The target is the protein component of ribonuclease P from a Clostridiales bacterium, and the binder is a 113-residue nanobody. Every structure here is computed, and each verdict rests on a prediction of the interface, with no affinity measured.

Target: MQQQYRIRKNGHFRFVYRRGKHASGKLIRLHYVKARRIQVGFSVSRQVGGAVTRNLVKRRLRESFRHLIPDVKGGHYVFTANPASALASYQELSNQMRALLSRVDALKGAP

Starting design: EVQLVESGGGVVQPGGSLRLSCVASRIILRYGAFAWYRQTPGNQRDWLATIISRRITEYADSVKGRFTVSRDNAKNTVYLQMNSLRPEDTALYYCRDENRLYWGQGTLVTVSS

Here is the predicted structure of the unmutated complex.
Amino acid sequence: MQQQYRIRKNGHFRFVYRRGKHASGKLIRLHYVKARRIQVGFSVSRQVGGAVTRNLVKRRLRESFRHLIPDVKGGHYVFTANPASALASYQELSNQMRALLSRVDALKGAP
Amino acid sequence: EVQLVESGGGVVQPGGSLRLSCVASRIILRYGAFAWYRQTPGNQRDWLATIISRRITEYADSVKGRFTVSRDNAKNTVYLQMNSLRPEDTALYYCRDENRLYWGQGTLVTVSS
């Protein structure tokens, strides 16, 4: 993931949580605030597993979102992984990410 | 070209059941996420349920416990089983391909006493 897309500050995460649209799935949750630039943060709780497992889940979420950057609207995105994400396939994580983006109206129209 | 065709709508009394079907063409259904929405006149479409995989489904609180989404990958079909129907469930029901953002044409469900 390019560094220019990363949310780093706790205040920025808190702003998105407070002001954003929200959609929840079994594997991940999404908070989204419309804005000009794309910014994304990923949160993976300790309940997901050990450090290796959490890093794998985070990497998969980053990779899935990276492929969607051309297709998403401008805005700030926070994805939070639930414990079930540790047992999910990459395809299941990617499918849920797209479904959550659709539910908050964050995807550009189909070509 | 993706096409989604809903069927199974109709008129039913409160407490009744209906099963809606959504047949997909030109796509392999097991690789995608599909959802059901409904719409009443003058309102936005409301999300009801999503199927991510055969084992991963999600529901809006308003229908949880009454509606069940499922799919038959061999028939390329997504289903919505609706039980314990109420007058407020009266709406036009749509399925949607959440990956390609295609909507079906809708099937009307009327629940009236």

Numbering runs sequentially along each chain, with no antibody scheme. The nanobody lies along a target helix that includes E92, N95, Q96, R98, A99, S102 and R103. Its CDR1 meets the helix around N95, its CDR2 spans the helix and the target loop at G25 and K26, and its CDR3 reaches from R98 to L107. Framework residue W47 rests on target R103. Each mutant is compared with the baseline, the best design so far.

Would a mutant with Y to W at position 31 and I to T at position 56 outcompete the baseline? In CDR1, the backbone of Y31 hydrogen-bonds to target Q91 and N95; in CDR2, I56 packs against target L27 and E92.

No, it is predicted to lose, and its placement on the target is uncertain. Threonine may cover L27 poorly, or tryptophan may disturb CDR1, but the two effects cannot be separated.

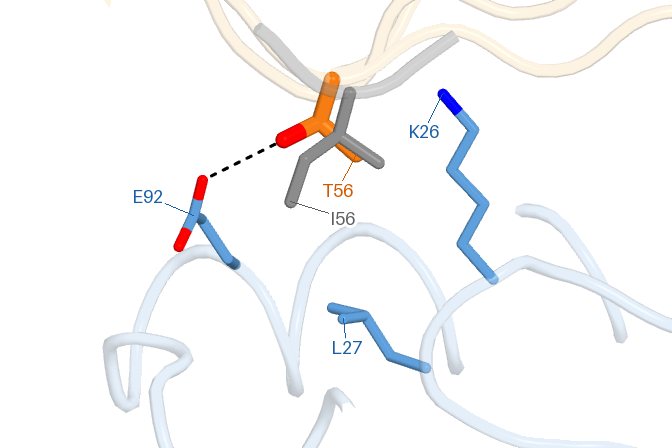
I to T at position 56 beside target K26, L27 and E92, with the old side chain gray, the new one orange and the target blue. Only one of the repeated predictions is pictured each time, with dashes for its possible hydrogen bonds; the discussion ignores those that don't recur across predictions.

A colleague thinks E to Y at position 58 with N to V at position 99 weakens binding; do you agree? Binder E58 touches target G25, hydrogen-bonds to Q96 and the K26 backbone, and forms a salt bridge with R103. Binder N99 lies against target R98.

Yes, predicted binding is far poorer, with no reliable pose. Tyrosine lacks the charge that pairs with R103, a plausible cause, though valine also removes a polar group from CDR3.

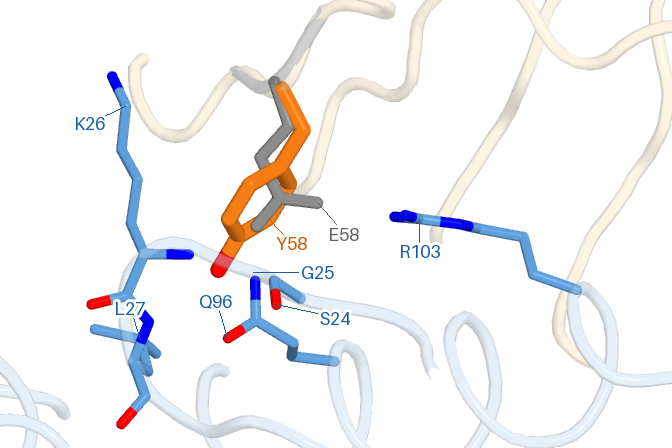
E to Y at position 58, overlaid on the baseline pose near target K26, Q96 and R103.

How does N to D at position 99 alter recognition? This CDR3 asparagine sits against target R98.

Predicted recognition worsens sharply, and no dependable pose emerges. An acid beside an arginine looks attractive, so the contacts do not explain this. Perhaps the amide's hydrogen-bond donor matters, or the charge sits badly next to the binder's own E98.

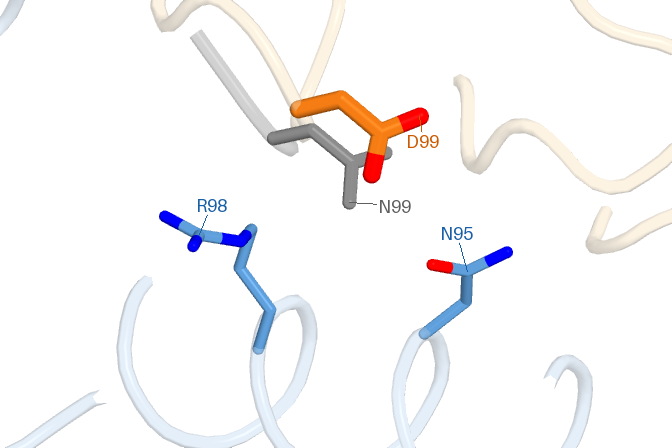
N to D at position 99 with target N95 and R98.

Is binding stronger or weaker with G to A at position 32 and R to Y at position 96? Binder G32 grazes target N95, and binder R96 hydrogen-bonds to target S102.

Much weaker, in the prediction, and the docking is unresolved. Alanine restricts the CDR1 backbone, while tyrosine changes the charge and shape at the base of CDR3. Either could be responsible.

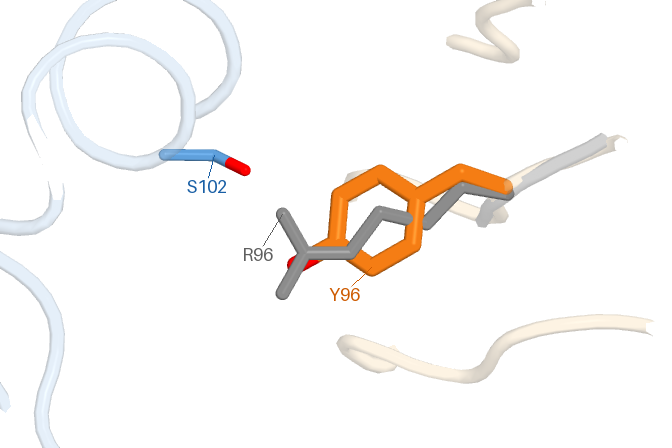
R to Y at position 96, overlaid on the baseline pose beside target S102.

Do R to N at position 96 and N to E at position 99 help or harm? The original CDR3 residues meet target S102 and R98, respectively.

They are predicted to harm greatly, leaving no trustworthy pose. A second acid at position 99 fits the idea that negative charge is unwelcome there, although the shorter residue at 96 may contribute.

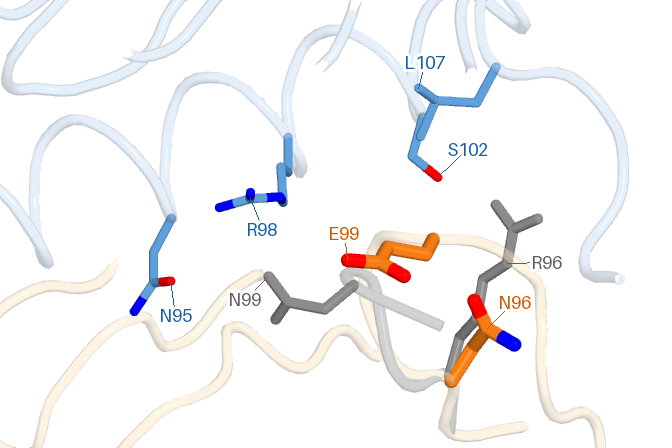
R to N at position 96 and N to E at position 99, overlaid on the baseline pose near target R98 and S102.

Would I to S at position 52 and L to N at position 101 make the binder better? Binder I52 covers target E92, N95 and Q96, and binder L101 leans on target L107.

Probably not; the mutant looks far worse in the model, which cannot place it with confidence. Both mutations trade a hydrophobic side chain for a polar one, so lost packing is a reasonable guess.

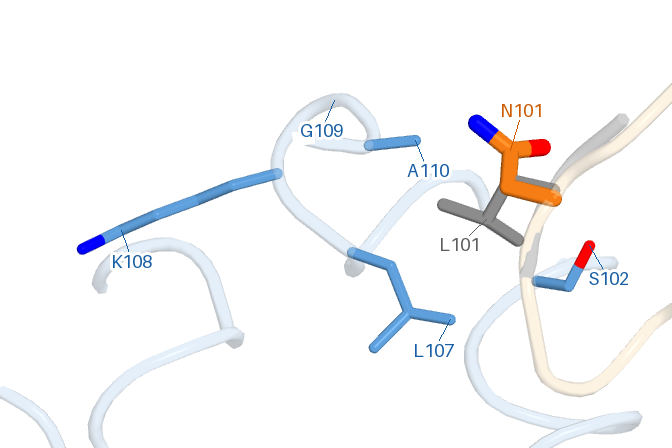
L to N at position 101, overlaid on the baseline pose near target L107 and G109.

Could A to P at position 33 beat the baseline? This small CDR1 residue sits against target N95.

No, it is expected to lose by a wide margin, without a settled pose. Proline removes a backbone NH and constrains the chain, which probably distorts the binder where it meets the helix.

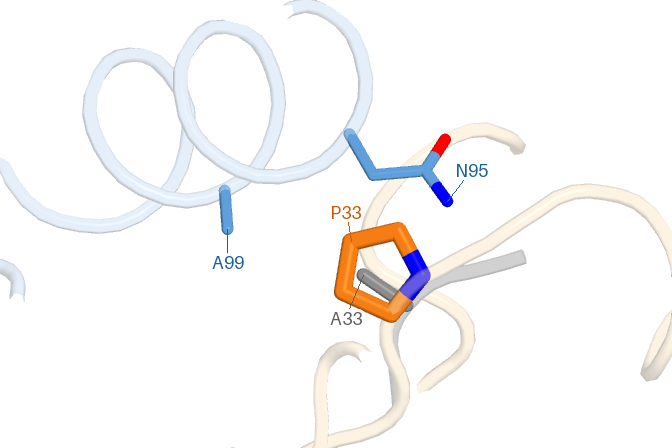
A to P at position 33, overlaid on the baseline pose near target N95 and A99.

Is my colleague right that I to R at position 56 with R to W at position 96 binds more poorly? Binder I56 contacts target L27 and E92, and binder R96 bonds to target S102.

Yes, far more poorly by prediction, and no convincing complex forms. Arginine could in principle reach E92, but it is a poor partner for L27. The bulky tryptophan may also be at fault.

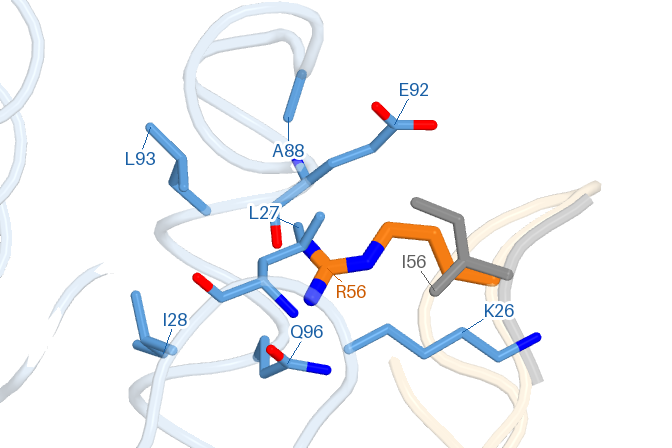
I to R at position 56, overlaid on the baseline pose near target K26, L27 and E92.

What does L to P at position 101 do to recognition? The CDR3 leucine packs against target L107.

Predicted recognition improves greatly, and this mutant becomes the baseline. P101 now rests on target G109, and binder N99 gains a hydrogen bond to target R98. Proline may hold CDR3 in a shape that presents N99 better.

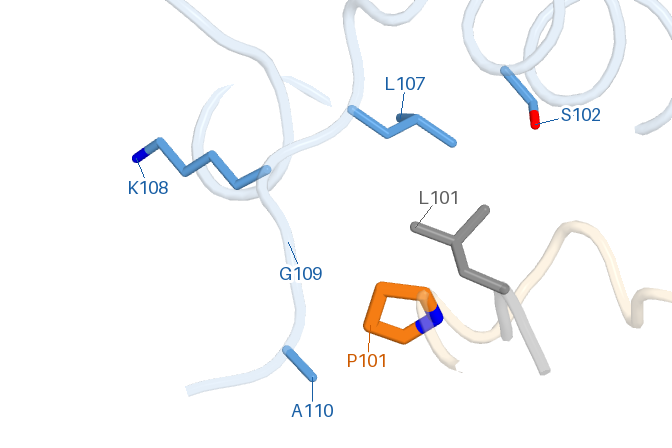
L to P at position 101 with target L107, G109 and their neighbors.

Which word fits Y to S at position 31 with T to F at position 50, stronger or weaker? The backbone of binder Y31 bonds to target N95, while T50 in CDR2 only brushes target A99.

Weaker, and by a large predicted margin, with the pose in doubt. Serine could keep a backbone bond, so that contact offers no explanation. Phenylalanine may crowd the helix at A99, but it is not tested alone.

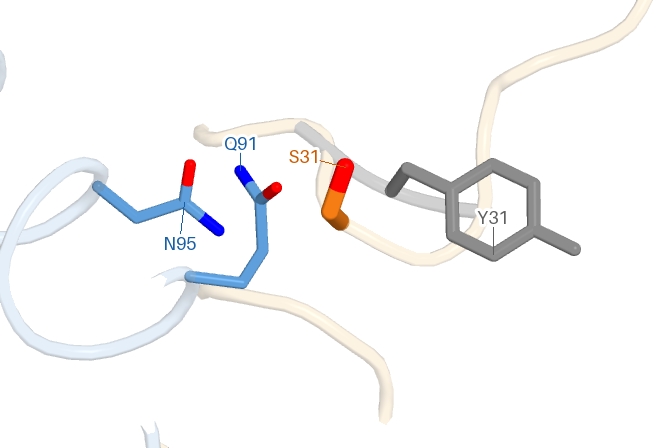
Y to S at position 31, overlaid on the baseline pose near target Q91 and N95.

Plainly, does P to M at position 101 help or harm? The proline touches target G109.

It harms predicted binding, so proline stays. M101 packs against target L107, as leucine did, and binder N99 switches its hydrogen bond from target R98 to N95. In this background, loop shape may matter more than reaching L107.

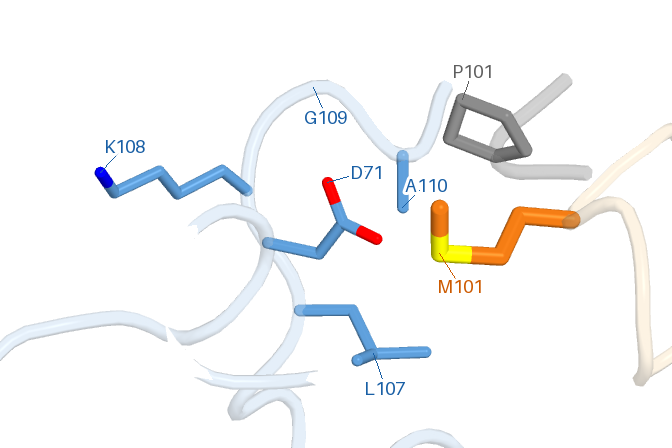
P to M at position 101 with target D71, L107 and G109.

Would S to H at position 53 and E to Q at position 58 improve the binder? Binder S53 hydrogen-bonds to target E92. Binder E58 lies against target G25 and K26, bonding to Q96 and the K26 backbone.

Probably not; the computed result is far worse, with no clear docking. Histidine may be too large beside E92, and glutamine keeps glutamate's shape but drops its charge near target R103. Neither is singled out.

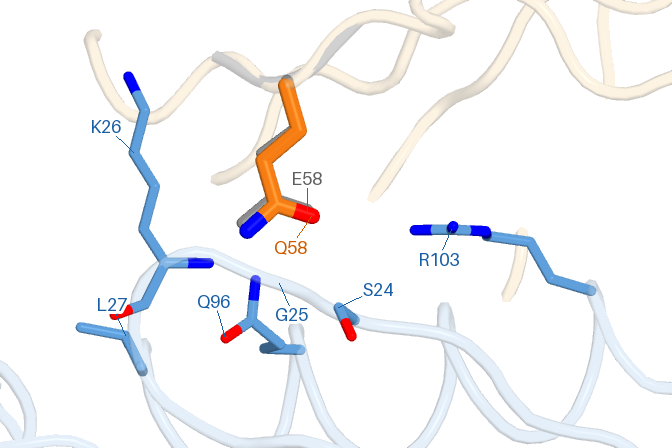
E to Q at position 58, overlaid on the baseline pose near target K26, Q96 and R103.

Would Y to F at position 31 with I to R at position 52 outcompete the baseline? Both binder residues make backbone hydrogen bonds to target N95, and I52 also packs across E92, N95 and Q96.

No, it is predicted to lose heavily and has no reliable placement. Phenylalanine removes only a hydroxyl, so suspicion falls on the long, charged arginine in a closely packed spot, though the pair cannot prove it.

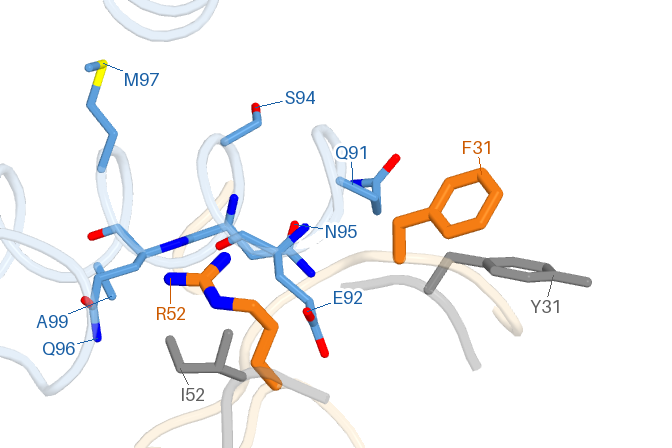
Y to F at position 31 and I to R at position 52, overlaid on the baseline pose near target E92, N95 and Q96.

My colleague expects poorer binding from G to I at position 32 with E to Y at position 98; is that so? Binder G32 skims target N95, and binder E98 hydrogen-bonds to target S102.

No, predicted binding is comparable, and the baseline is kept. I32 still hardly meets N95, while Y98 lies across target R98, A99 and S102. Aromatic packing may offset the lost hydrogen bond.

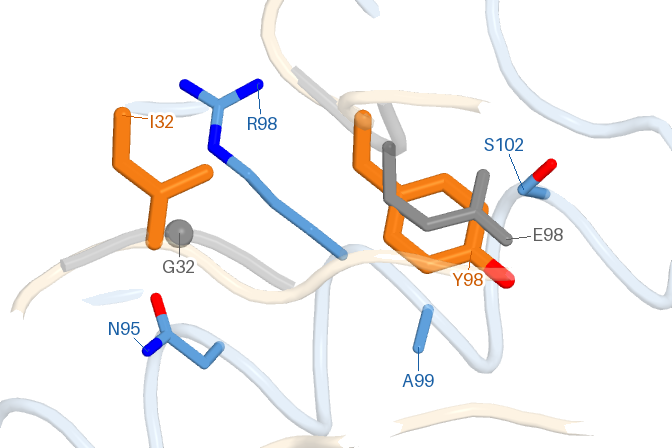
G to I at position 32 and E to Y at position 98 with target N95, R98, A99 and S102.

How do Y to L at position 31 and R to F at position 96 change recognition? Binder Y31 has its backbone bond to target N95, and binder R96 now makes only slight contact with target S102.

Recognition is predicted to improve, and both mutations enter the baseline. L31 just grazes target Q91 and N95, and F96 just grazes S102. Binder Y37 and N99 lose their hydrogen bonds to target S102 and R98, and P101 leaves G109. The contacts do not explain the gain, though removing a positive charge facing a basic target might.

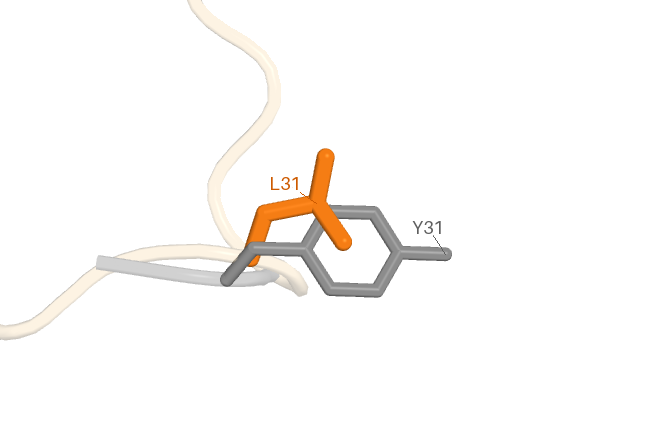
Close-up of Y to L at position 31.

Stronger or weaker, with L to Y at position 31 and P to L at position 101? Binder L31 lightly touches target Q91 and N95, and P101 has no consistent partner.

Stronger, as modelled, so this becomes the baseline. Y31 regains its backbone bond to target N95, and L101 packs against target D71. Binder Y37 hydrogen-bonds to target S102 and the N99 backbone to target R98, though I52 loses touch with E92. With F96 present, proline's constraint may no longer be needed, but the two reversions share the credit.

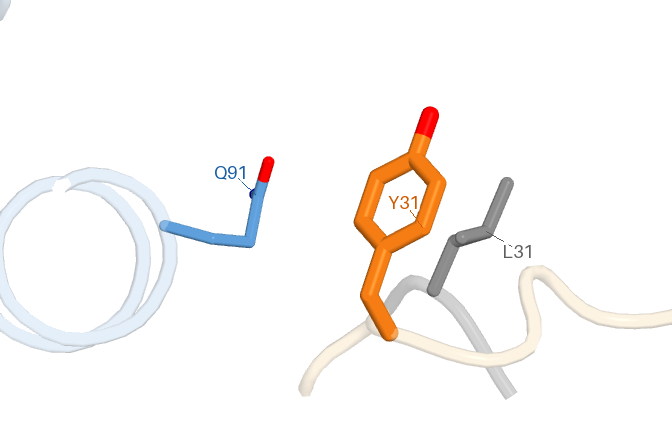
L to Y at position 31 with target Q91.

Does I to L at position 56 help or harm? This CDR2 isoleucine packs against target L27.

It does great harm in the prediction, and the pose becomes uncertain. Leucine has the same size and greasiness but branches differently. Together with the threonine and arginine mutants, this suggests that the site needs both isoleucine's shape and its hydrophobicity.

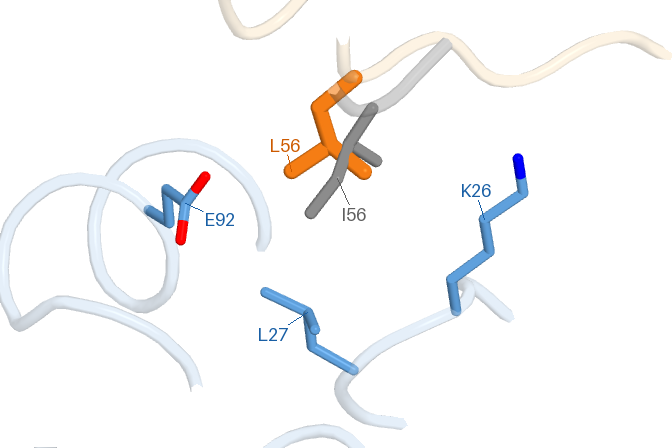
I to L at position 56, overlaid on the baseline pose near target K26, L27 and E92.

The best design overall is the one that keeps F96 and restores Y31 and L101: EVQLVESGGGVVQPGGSLRLSCVASRIILRYGAFAWYRQTPGNQRDWLATIISRRITEYADSVKGRFTVSRDNAKNTVYLQMNSLRPEDTALYYCFDENRLYWGQGTLVTVSS

It is predicted to bind far better than the start, with a confidently modelled interface. Its only net mutation is R to F at position 96, which isolates that change as the source of the overall gain. F96 packs against target S102 and L107, while framework residues R45 and W103 reach target P111.

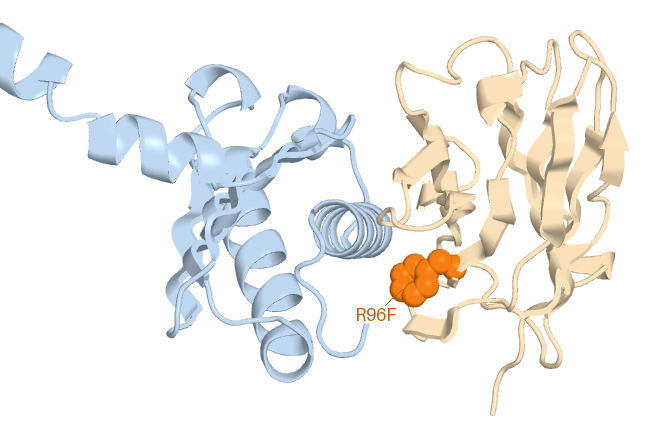
The final complex, with the target pale blue, the binder pale orange and the side chain that differs from the start shown as orange spheres.

What does this target want from a binder? The predictions favor phenylalanine at binder position 96, where a neutral ring can lie against target S102 and L107. Tyrosine, tryptophan and asparagine there appear only in losing pairs, so aromatics cannot be assumed interchangeable. The predictions also favor keeping CDR2 intact: hydrophobic I52 on the helix, S53 and R55 paired with target E92, I56 on L27, and acidic E58 linking K26, Q96 and R103. Small A33 and the backbone of Y31 hold target N95, and a neutral amide at binder position 99 suits the space by N95 and R98.

Binder positions 32 and 98 tolerate larger residues together, without predicted gain, and the preferred residue at 101 seems to depend on its surroundings. The clearest things to avoid are proline at 33, aspartate at 99 and leucine at 56, each of which alone causes a large predicted loss.